The target was Protein PIP-1 from Sus scrofa: LECFQCQRVSASGVCESGKSFCQTQGSQQCFLRKVYEGDTVSYGHQGCSSLCVPMKFFRPNVTVDFRCCHDSPFCNKF

The starting design was a 69-residue minibinder: GKFHMRITEKNGEYYLYFSSTGGITEEEELEMTLRTLKEMLKNPSYSPRFHMALKIIKEAVEELLEELN

Predicted starting complex, target first:
């Protein structure tokens, strides 16, 4: 499965560094990690990983949202 | 001031809450969180899926610490 790969996605959804694609191998899925400050997305990351379970991580001022998918190519769209 | 961590699971999704009561910086809070996660990863009684969740959080915490530097 082909996924977006991006080292750092900006708040506006533009890949600022490491823009590429990756193919999942074995048990890998596409992942999308979003970091929020308050209610506003600040940056994110995209790629392929076998370390992938859906989760949300809450701190008083920061939330990290980690999503996994394997249902379609490029499902980890920002 | 206490460091608090609460982890819940619902429908295969993990929800992790980390907080501390007053008197520490964001960097200090993240360092305490990272230390706690490293200790939890040494526990063989946790499920493989929970270990995966802990590793994902550890990577996120490490990244947040890098953003402060």
């Amino acid at each position: 499965l082909e996924c977006f790969q991006c080292q750092r996605v900006s708040a506006s959804g533009v890949c600022e560094s490491g823009k590429s694609f990756c193919q999942t191998q074995g048990s890998q899925q596409c992942f999308l990690r979003k970091v929020y400050e308050g209610d506003t997305v600040s940056y994110g990351h995209q790629g392929c990983s076998s370390l992938c379970v859906p989760m949300k991580f809450f701190r008083p001022n920061v939330t990290v949202d980690f999503r996994c998918c394997h249902d379609s190519p490029f499902c980890n769209k920002f | 001031g206490k460091f608090h961590m609460r982890i819940t699971e619902k429908n295969g999704e993990y929800y992790l809450y980390f907080s501390s009561t007053g008197g520490i910086t964001e960097e200090e809070e993240l360092e305490m969180t990272l230390r706690t996660l490293k200790e939890m990863l040494k526990n063989p009684s946790y499920s493989p899926r929970f270990h995966m969740a802990l590793k994902i959080i550890k990577e996120a915490v490490e990244e947040l610490l890098e953003e402060l530097n």

The site centred on an exposed strand edge, where target P54, K56 and F58 formed backbone hydrogen bonds with the binder's second strand. The binder's second helix covered a neighbouring hydrophobic patch (target L51, V53, M55, F57 and F66) and reached a more polar rim (target R8, R33, Y43 and H45). Its first helix met target R59.

Every structure and effect on binding described here came from computational prediction rather than a laboratory test. Each trial modified the incumbent, the best design so far. Residues belong to the binder unless marked as the target's.

## Trial 1: M52G+E63M

In the second helix, M52 lay against target L51, C52 and V53, while E63 bonded with target R33 and H45. The mutations left predicted affinity essentially unaltered, and the starting design stayed. G52 only grazed the target, and M63 moved onto target V35 and Y43, where new packing may have offset the losses.

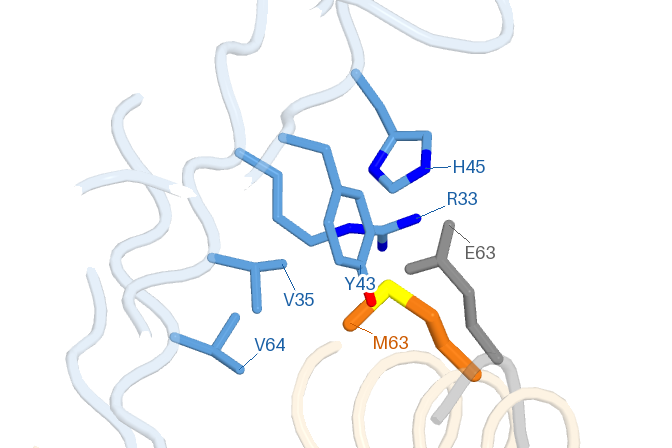
E63M is shown with the old side chain gray, the new one orange, and target R33, V35, Y43 and H45 blue. These views use one predicted model apiece and draw its polar contacts as dashes; the description keeps to bonds found in a majority of the models.

## Trial 2: L16M+Y17W+E29Y

Strand residues L16 and Y17 touched target F57 and F58 respectively, and first-helix E29 formed a salt bridge with target R59. After the mutations, the binder was predicted to hold on more loosely than the incumbent. M16 and W17 kept the old contacts, but Y29 merely rested against target R59 and P60. Losing the charge pair was one plausible cause, and the bulkier tryptophan another.

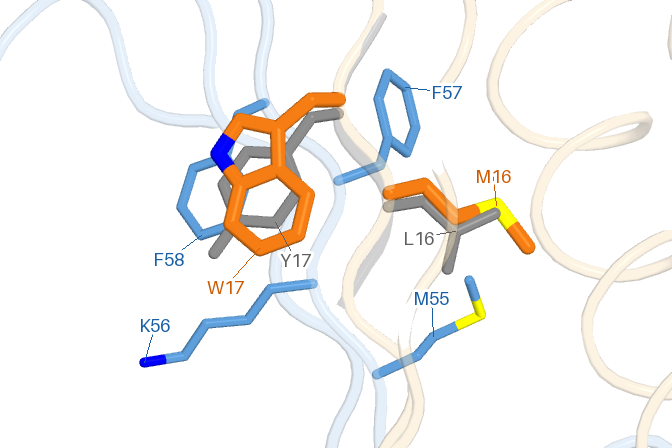
L16M+Y17W is shown beside target M55, K56, F57 and F58.

## Trial 3: R49E+I56V

In the second helix, R49 touched target V53, and I56 sat among target L51, C52, V53, M55 and F66. For modelled binding, the pair was harmful. E49 made no lasting contact, and V56 no longer reached target C52 or F66. Either shorter side chain could have left the patch less well covered.

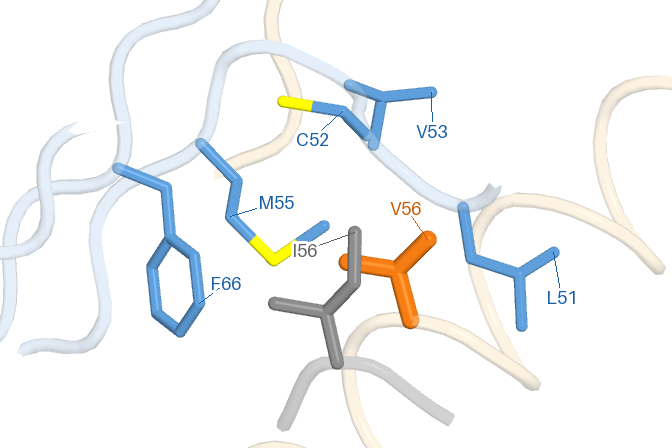
I56V is shown with target L51, C52, V53, M55 and F66.

## Trial 4: M52I+I56M

M52 and I56 both touched target L51, C52 and V53, with I56 also reaching target M55 and F66. Predicted affinity improved greatly, and this variant became the incumbent. Both positions kept their partners, while I57 and A60 gained contact with target F66. Exchanging branched and flexible side chains probably improved the fit, though neither mutation could be credited alone.

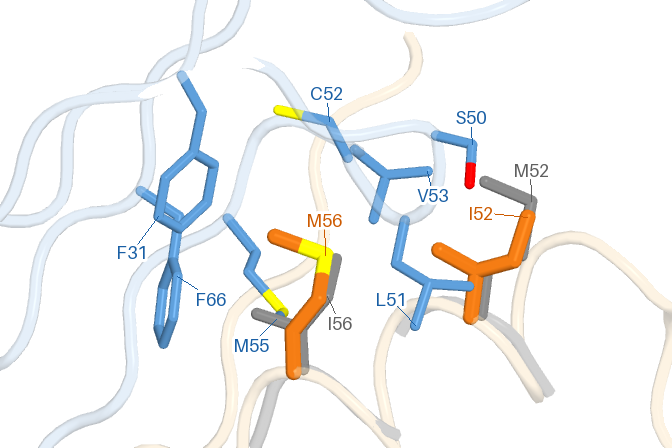
M52I+I56M is shown against target L51, C52, V53, M55 and F66.

## Trial 5: L30W+I52F

First-helix L30 leaned on target R59, and I52 on the target's L51–V53 loop. The change made little difference to computed affinity and was not kept. W30 added target V62, and F52 shifted to target S49, L51 and F66, but E26 lost its salt bridge. The larger rings seemed to trade one set of contacts for another.

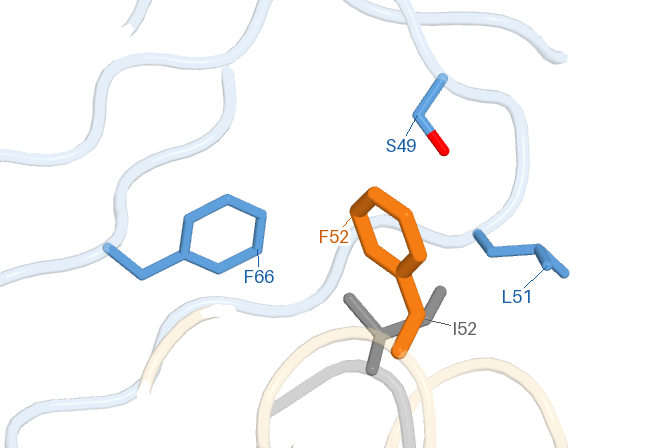
I52F is shown near target S49, L51 and F66, with the old binder overlaid on the new pose.

## Trial 6: E13D+I57Q

Strand residue E13 touched target P54 and M55 and paired with target R67; second-helix I57 met target M55, F57 and F66. The mutated binder was expected to hold on far more loosely than the incumbent. D13 kept only the salt bridge, and Q57 lost target F66. Placing a polar amide among hydrophobic groups was probably costly, although the shorter aspartate may have contributed.

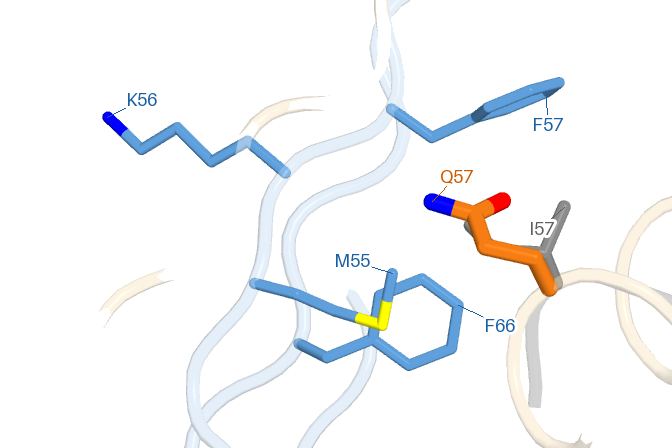
I57Q is shown beside target M55, F57 and F66.

## Trial 7: I52Y+E67M

I52 covered the target's L51–V53 loop, and E67, near the end of the same helix, paired with target R8. For predicted binding, these mutations were very harmful. Y52 retained only target L51, and M67 exchanged the salt bridge for contact with target Y43. Disturbing both ends of the helix together may have mattered, but the contacts did not single out a cause.

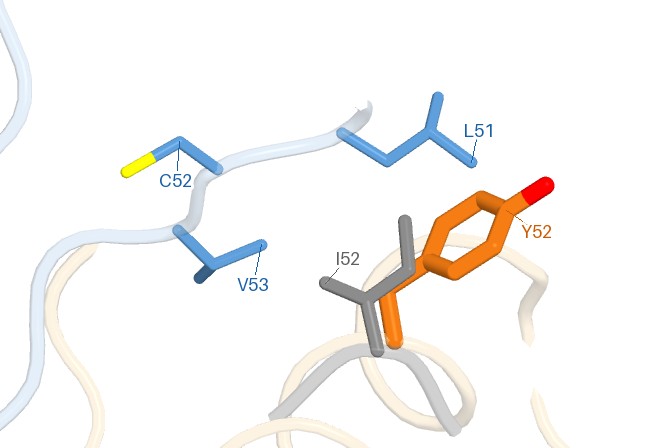
I52Y is shown with target L51, C52 and V53.

## Trial 8: Y15F+I57M

Strand residue Y15 lay against target K56 and F58, and I57 against target M55, F57 and F66. Computed affinity diminished relative to the incumbent. Both replacements kept those partners, and although K55 lost target L51, the contacts offered no clear explanation.

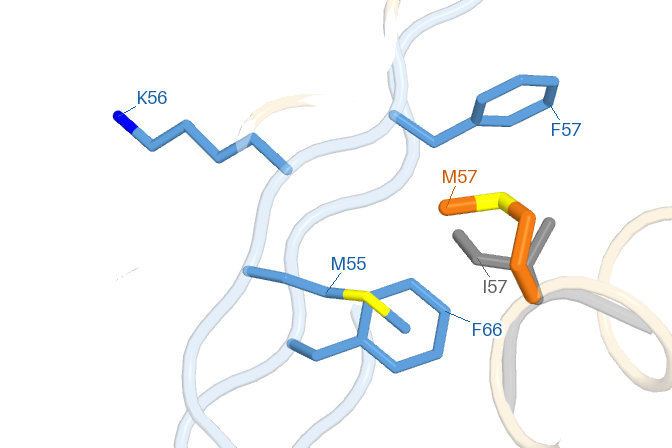
I57M is shown next to target M55, F57 and F66.

## Trial 9: Y14I+M56Y

Y14 touched target V53 and made backbone hydrogen bonds with target P54 and K56, while M56 sat in the hydrophobic patch. The change sharply decreased predicted affinity. No reliable bound arrangement emerged, so there were no new contacts to interpret. A rigid tyrosine might have crowded the patch, or the strand might have needed its ring at position 14.

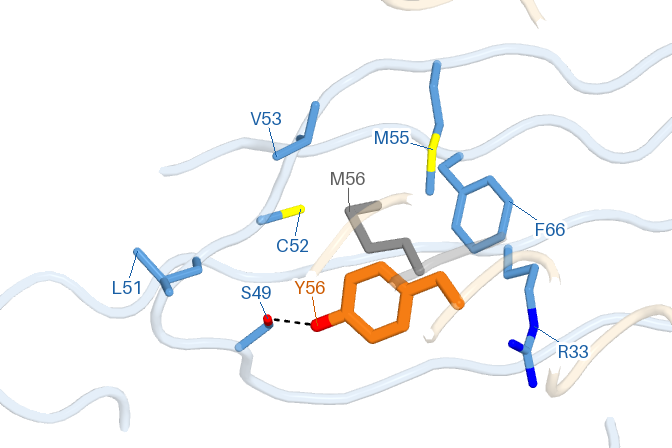
M56Y is shown among target L51, V53, M55 and F66.

## Trial 10: I52K+M56V+K58I

I52 and M56 shared the target's L51–V53 loop, with M56 also reaching target M55 and F66; nearby K58 had no stable partner. Afterwards, the modelled binder held on more loosely than the incumbent. K52 and V56 both lost target C52 and V53, and I58 stayed out of contact. Thinner coverage of the loop may have been costly in this design.

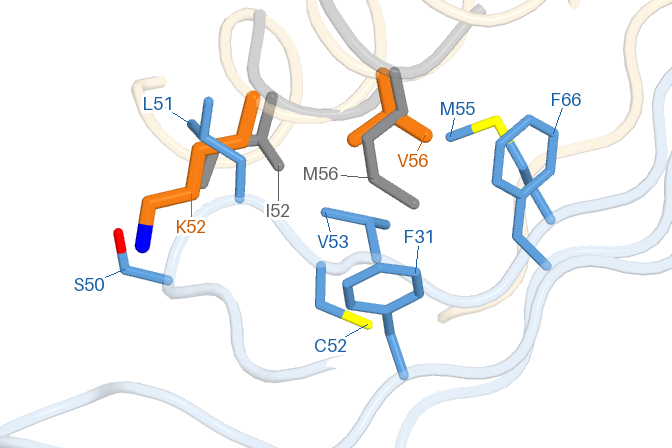
I52K+M56V is shown with target L51, C52, V53, M55 and F66.

## Trial 11: Y17W+E29Q+M56V

Y17 touched target F58, E29 paired with target R59, and M56 spanned the hydrophobic patch. For computed binding, the combination was harmful. W17 kept its partner, Q29 replaced the salt bridge with a hydrogen bond, and V56 lost target C52 and V53. As in trial 2, losing the charge at position 29 was a plausible cause that could not be separated from the other mutations.

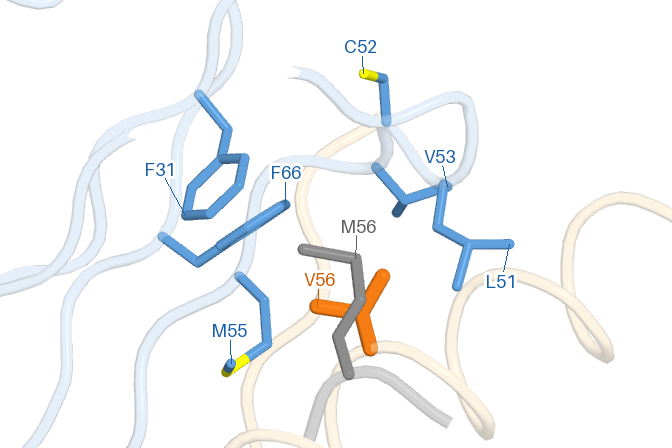
M56V is shown facing target L51, C52, V53, M55 and F66.

## Trial 12: Y15F+I52M+M56V

Y15 rested on target K56 and F58, while I52 and M56 both covered the target's L51–V53 loop. Predicted affinity fell below the incumbent's. F15 kept its contacts, but M52 lost target C52, and V56 left the loop altogether. F18 also lost its backbone hydrogen bond with target F58, suggesting poorer seating of both helix and strand.

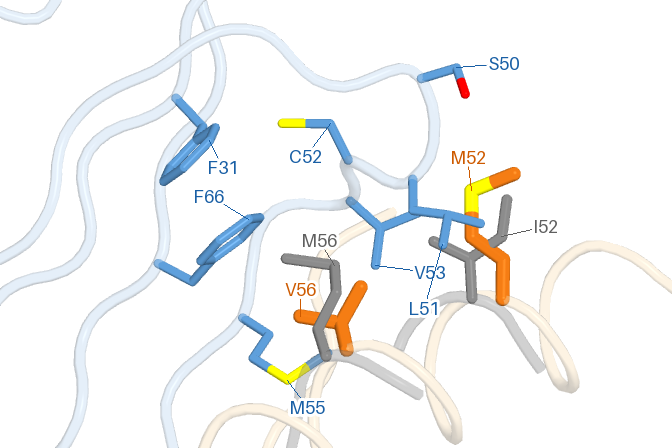
I52M+M56V is shown beside target L51, C52, V53, M55 and F66.

## Trial 13: E26L+R49F

First-helix E26 formed a salt bridge with target R59, and R49 touched target V53. The mutations greatly decreased modelled affinity. The binder could not be placed on the target with confidence, leaving the cause unresolved. Both mutations replaced charges with hydrophobic groups, which can be unfavorable if left exposed to water.

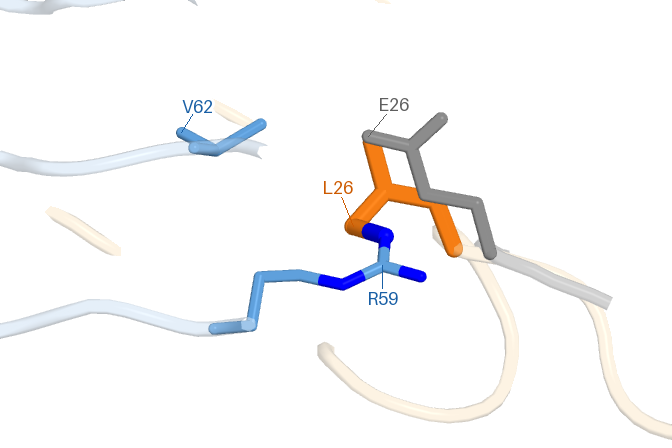
E26L is shown near target R59 and V62.

## Trial 14: M5V+T33F+I52K

First-strand M5 had no lasting target contact, first-helix T33 grazed target F57, and I52 covered the target's L51–V53 loop. After these mutations, the predicted hold was looser than the incumbent's. V5 remained out of contact, F33 settled against target F57, and K52 hydrogen-bonded to the backbone of target S50. However, A53 and M56 both lost target M55, which may have outweighed the gains.

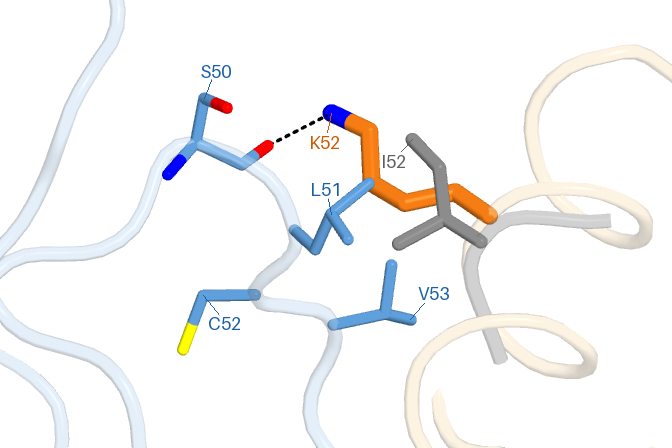
I52K is shown with target S50, L51, C52 and V53.

## Trial 15: F18V+E26A

Strand residue F18 touched target F57 and made a backbone hydrogen bond with target F58, while E26 paired with target R59. For predicted binding, the pair was highly beneficial, and the variant became the incumbent. V18 kept both interactions, A26 scarcely reached target R59, and E63 regained target H45. Valine favors strand conformations and may have relieved crowding, but the contacts did not account for so large a gain or assign it to either mutation.

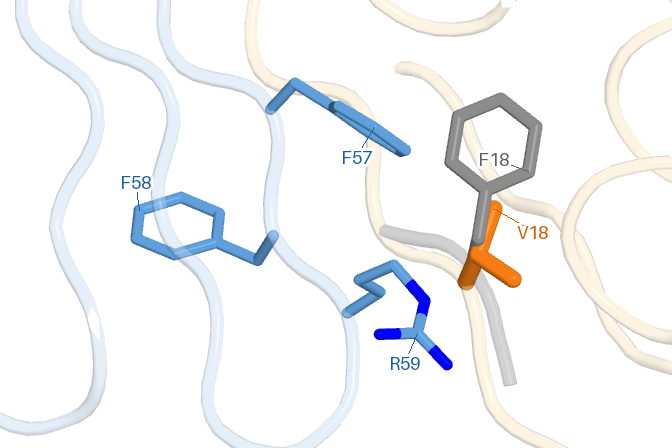
F18V is shown alongside target F57, F58 and R59.

## Trial 16: A60T+E63F

In the second helix, A60 touched target F66, and E63 made polar bonds with target R33, Y43 and H45. Expected affinity diminished slightly versus the incumbent. T60 hydrogen-bonded to target R33 and touched target M55 and V64, while F63 kept its neighbours through packing alone. The new contacts may have nearly compensated for the lost polar bonds.

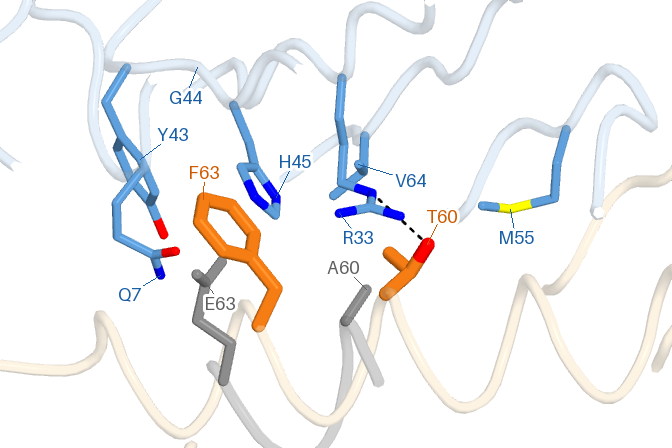
A60T+E63F is shown among target R33, Y43, H45, M55 and V64.

## Trial 17: Y15F+M56V+I57M

Y15 now touched target K56, M56 spanned the hydrophobic patch, and I57 met only target M55. The change increased predicted affinity, making this variant the incumbent. F15 added target F58, V56 kept target L51, M55 and F66, and M57 stayed on target M55. Elsewhere, L30, A53 and K55 gained target F57, V53 and L51 respectively. All three mutations had appeared in losing variants, so their value probably depended on one another or on the inherited F18V+E26A.

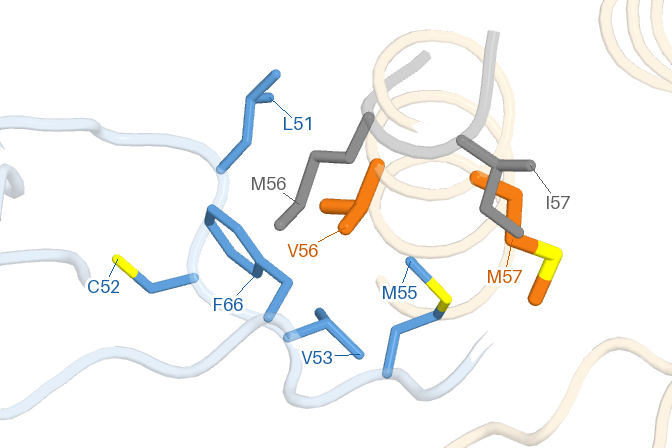
M56V+I57M is shown against target L51, V53, M55 and F66.

## Trial 18: L30M+E67Y

L30 touched target F57 and R59, and E67 paired with target R8 while resting on target Y43. The mutated binder was predicted to hold on about as tightly as the incumbent, which stayed. M30 kept both partners, and Y67 lay against target R8 and Y43. Ring packing, or new salt bridges from E13 and E63, may have made up for the lost charge pair.

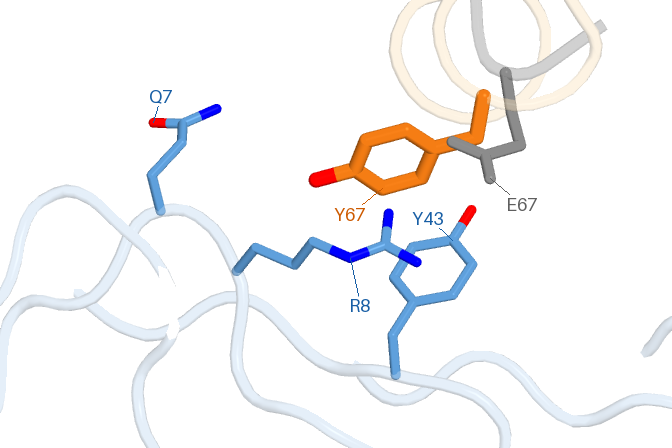
E67Y is shown beside target Q7, R8 and Y43.

## Trial 19: I52K+A60T

I52 touched target L51 and V53, and A60 touched target V64. For modelled binding, the pair was inconsequential, and it was not kept. K52 retained only target V53, whereas T60 added target M55 and F57. Extra packing at position 60 may have balanced the loss at the loop.

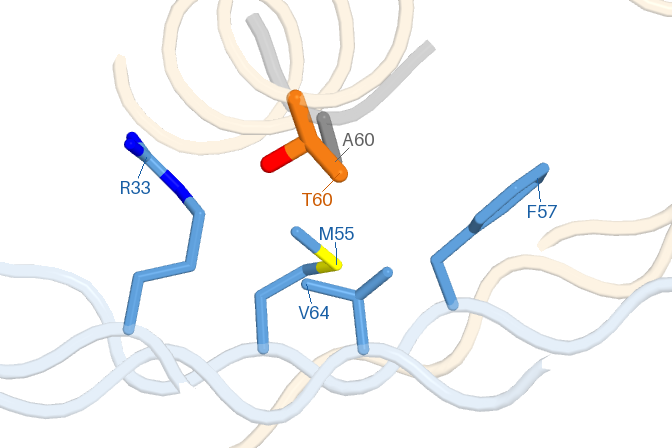
A60T is shown with target R33, M55, F57 and V64.

## The best design and what the target favored

The best design came from trial 17: GKFHMRITEKNGEYFLYVSSTGGITAEEELEMTLRTLKEMLKNPSYSPRFHIALKVMKEAVEELLEELN

It carried Y15F+F18V+E26A+M52I+I56V+I57M relative to the start and was predicted to bind far better, with a confidently modelled interface.

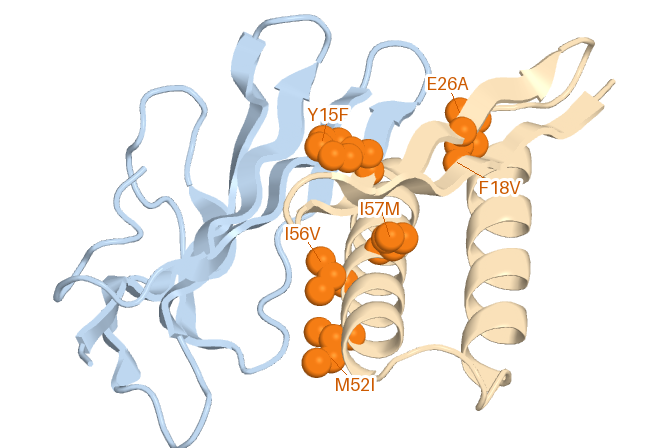
The whole final complex is shown with the target pale blue, the binder pale orange, and side chains that differ from the start as orange spheres.

The predictions favored a strand paired with the target's edge through the backbone of binder positions 14, 16 and 18. In the best design, it carried aromatic rings at 14, 15 and 17, leucine at 16 and a compact valine at 18. Over the hydrophobic patch, the predictions favored nonpolar, nonaromatic side chains at 52, 56 and 57, chosen as a set. Methionine and isoleucine suited 56 and 57 in one background, and valine and methionine in another, while 52 was sometimes more tolerant. L30, V61 and L64 completed the packing around target F57.

Around this core, the favored design kept E13, E29 and E67 opposite target R67, R59 and R8, E63 against target Y43 and H45, and R49 on target V53. Not every salt bridge was needed, since alanine served at 26 and tyrosine was tolerated at 67.

The predictions argued against a polar amide at 57, tyrosine at 52 or 56, replacing Y14 or R49, and neutralizing E29 alongside tryptophan at 17. Because every trial combined mutations, these cautions applied to the combinations tried and were not verdicts on single residues.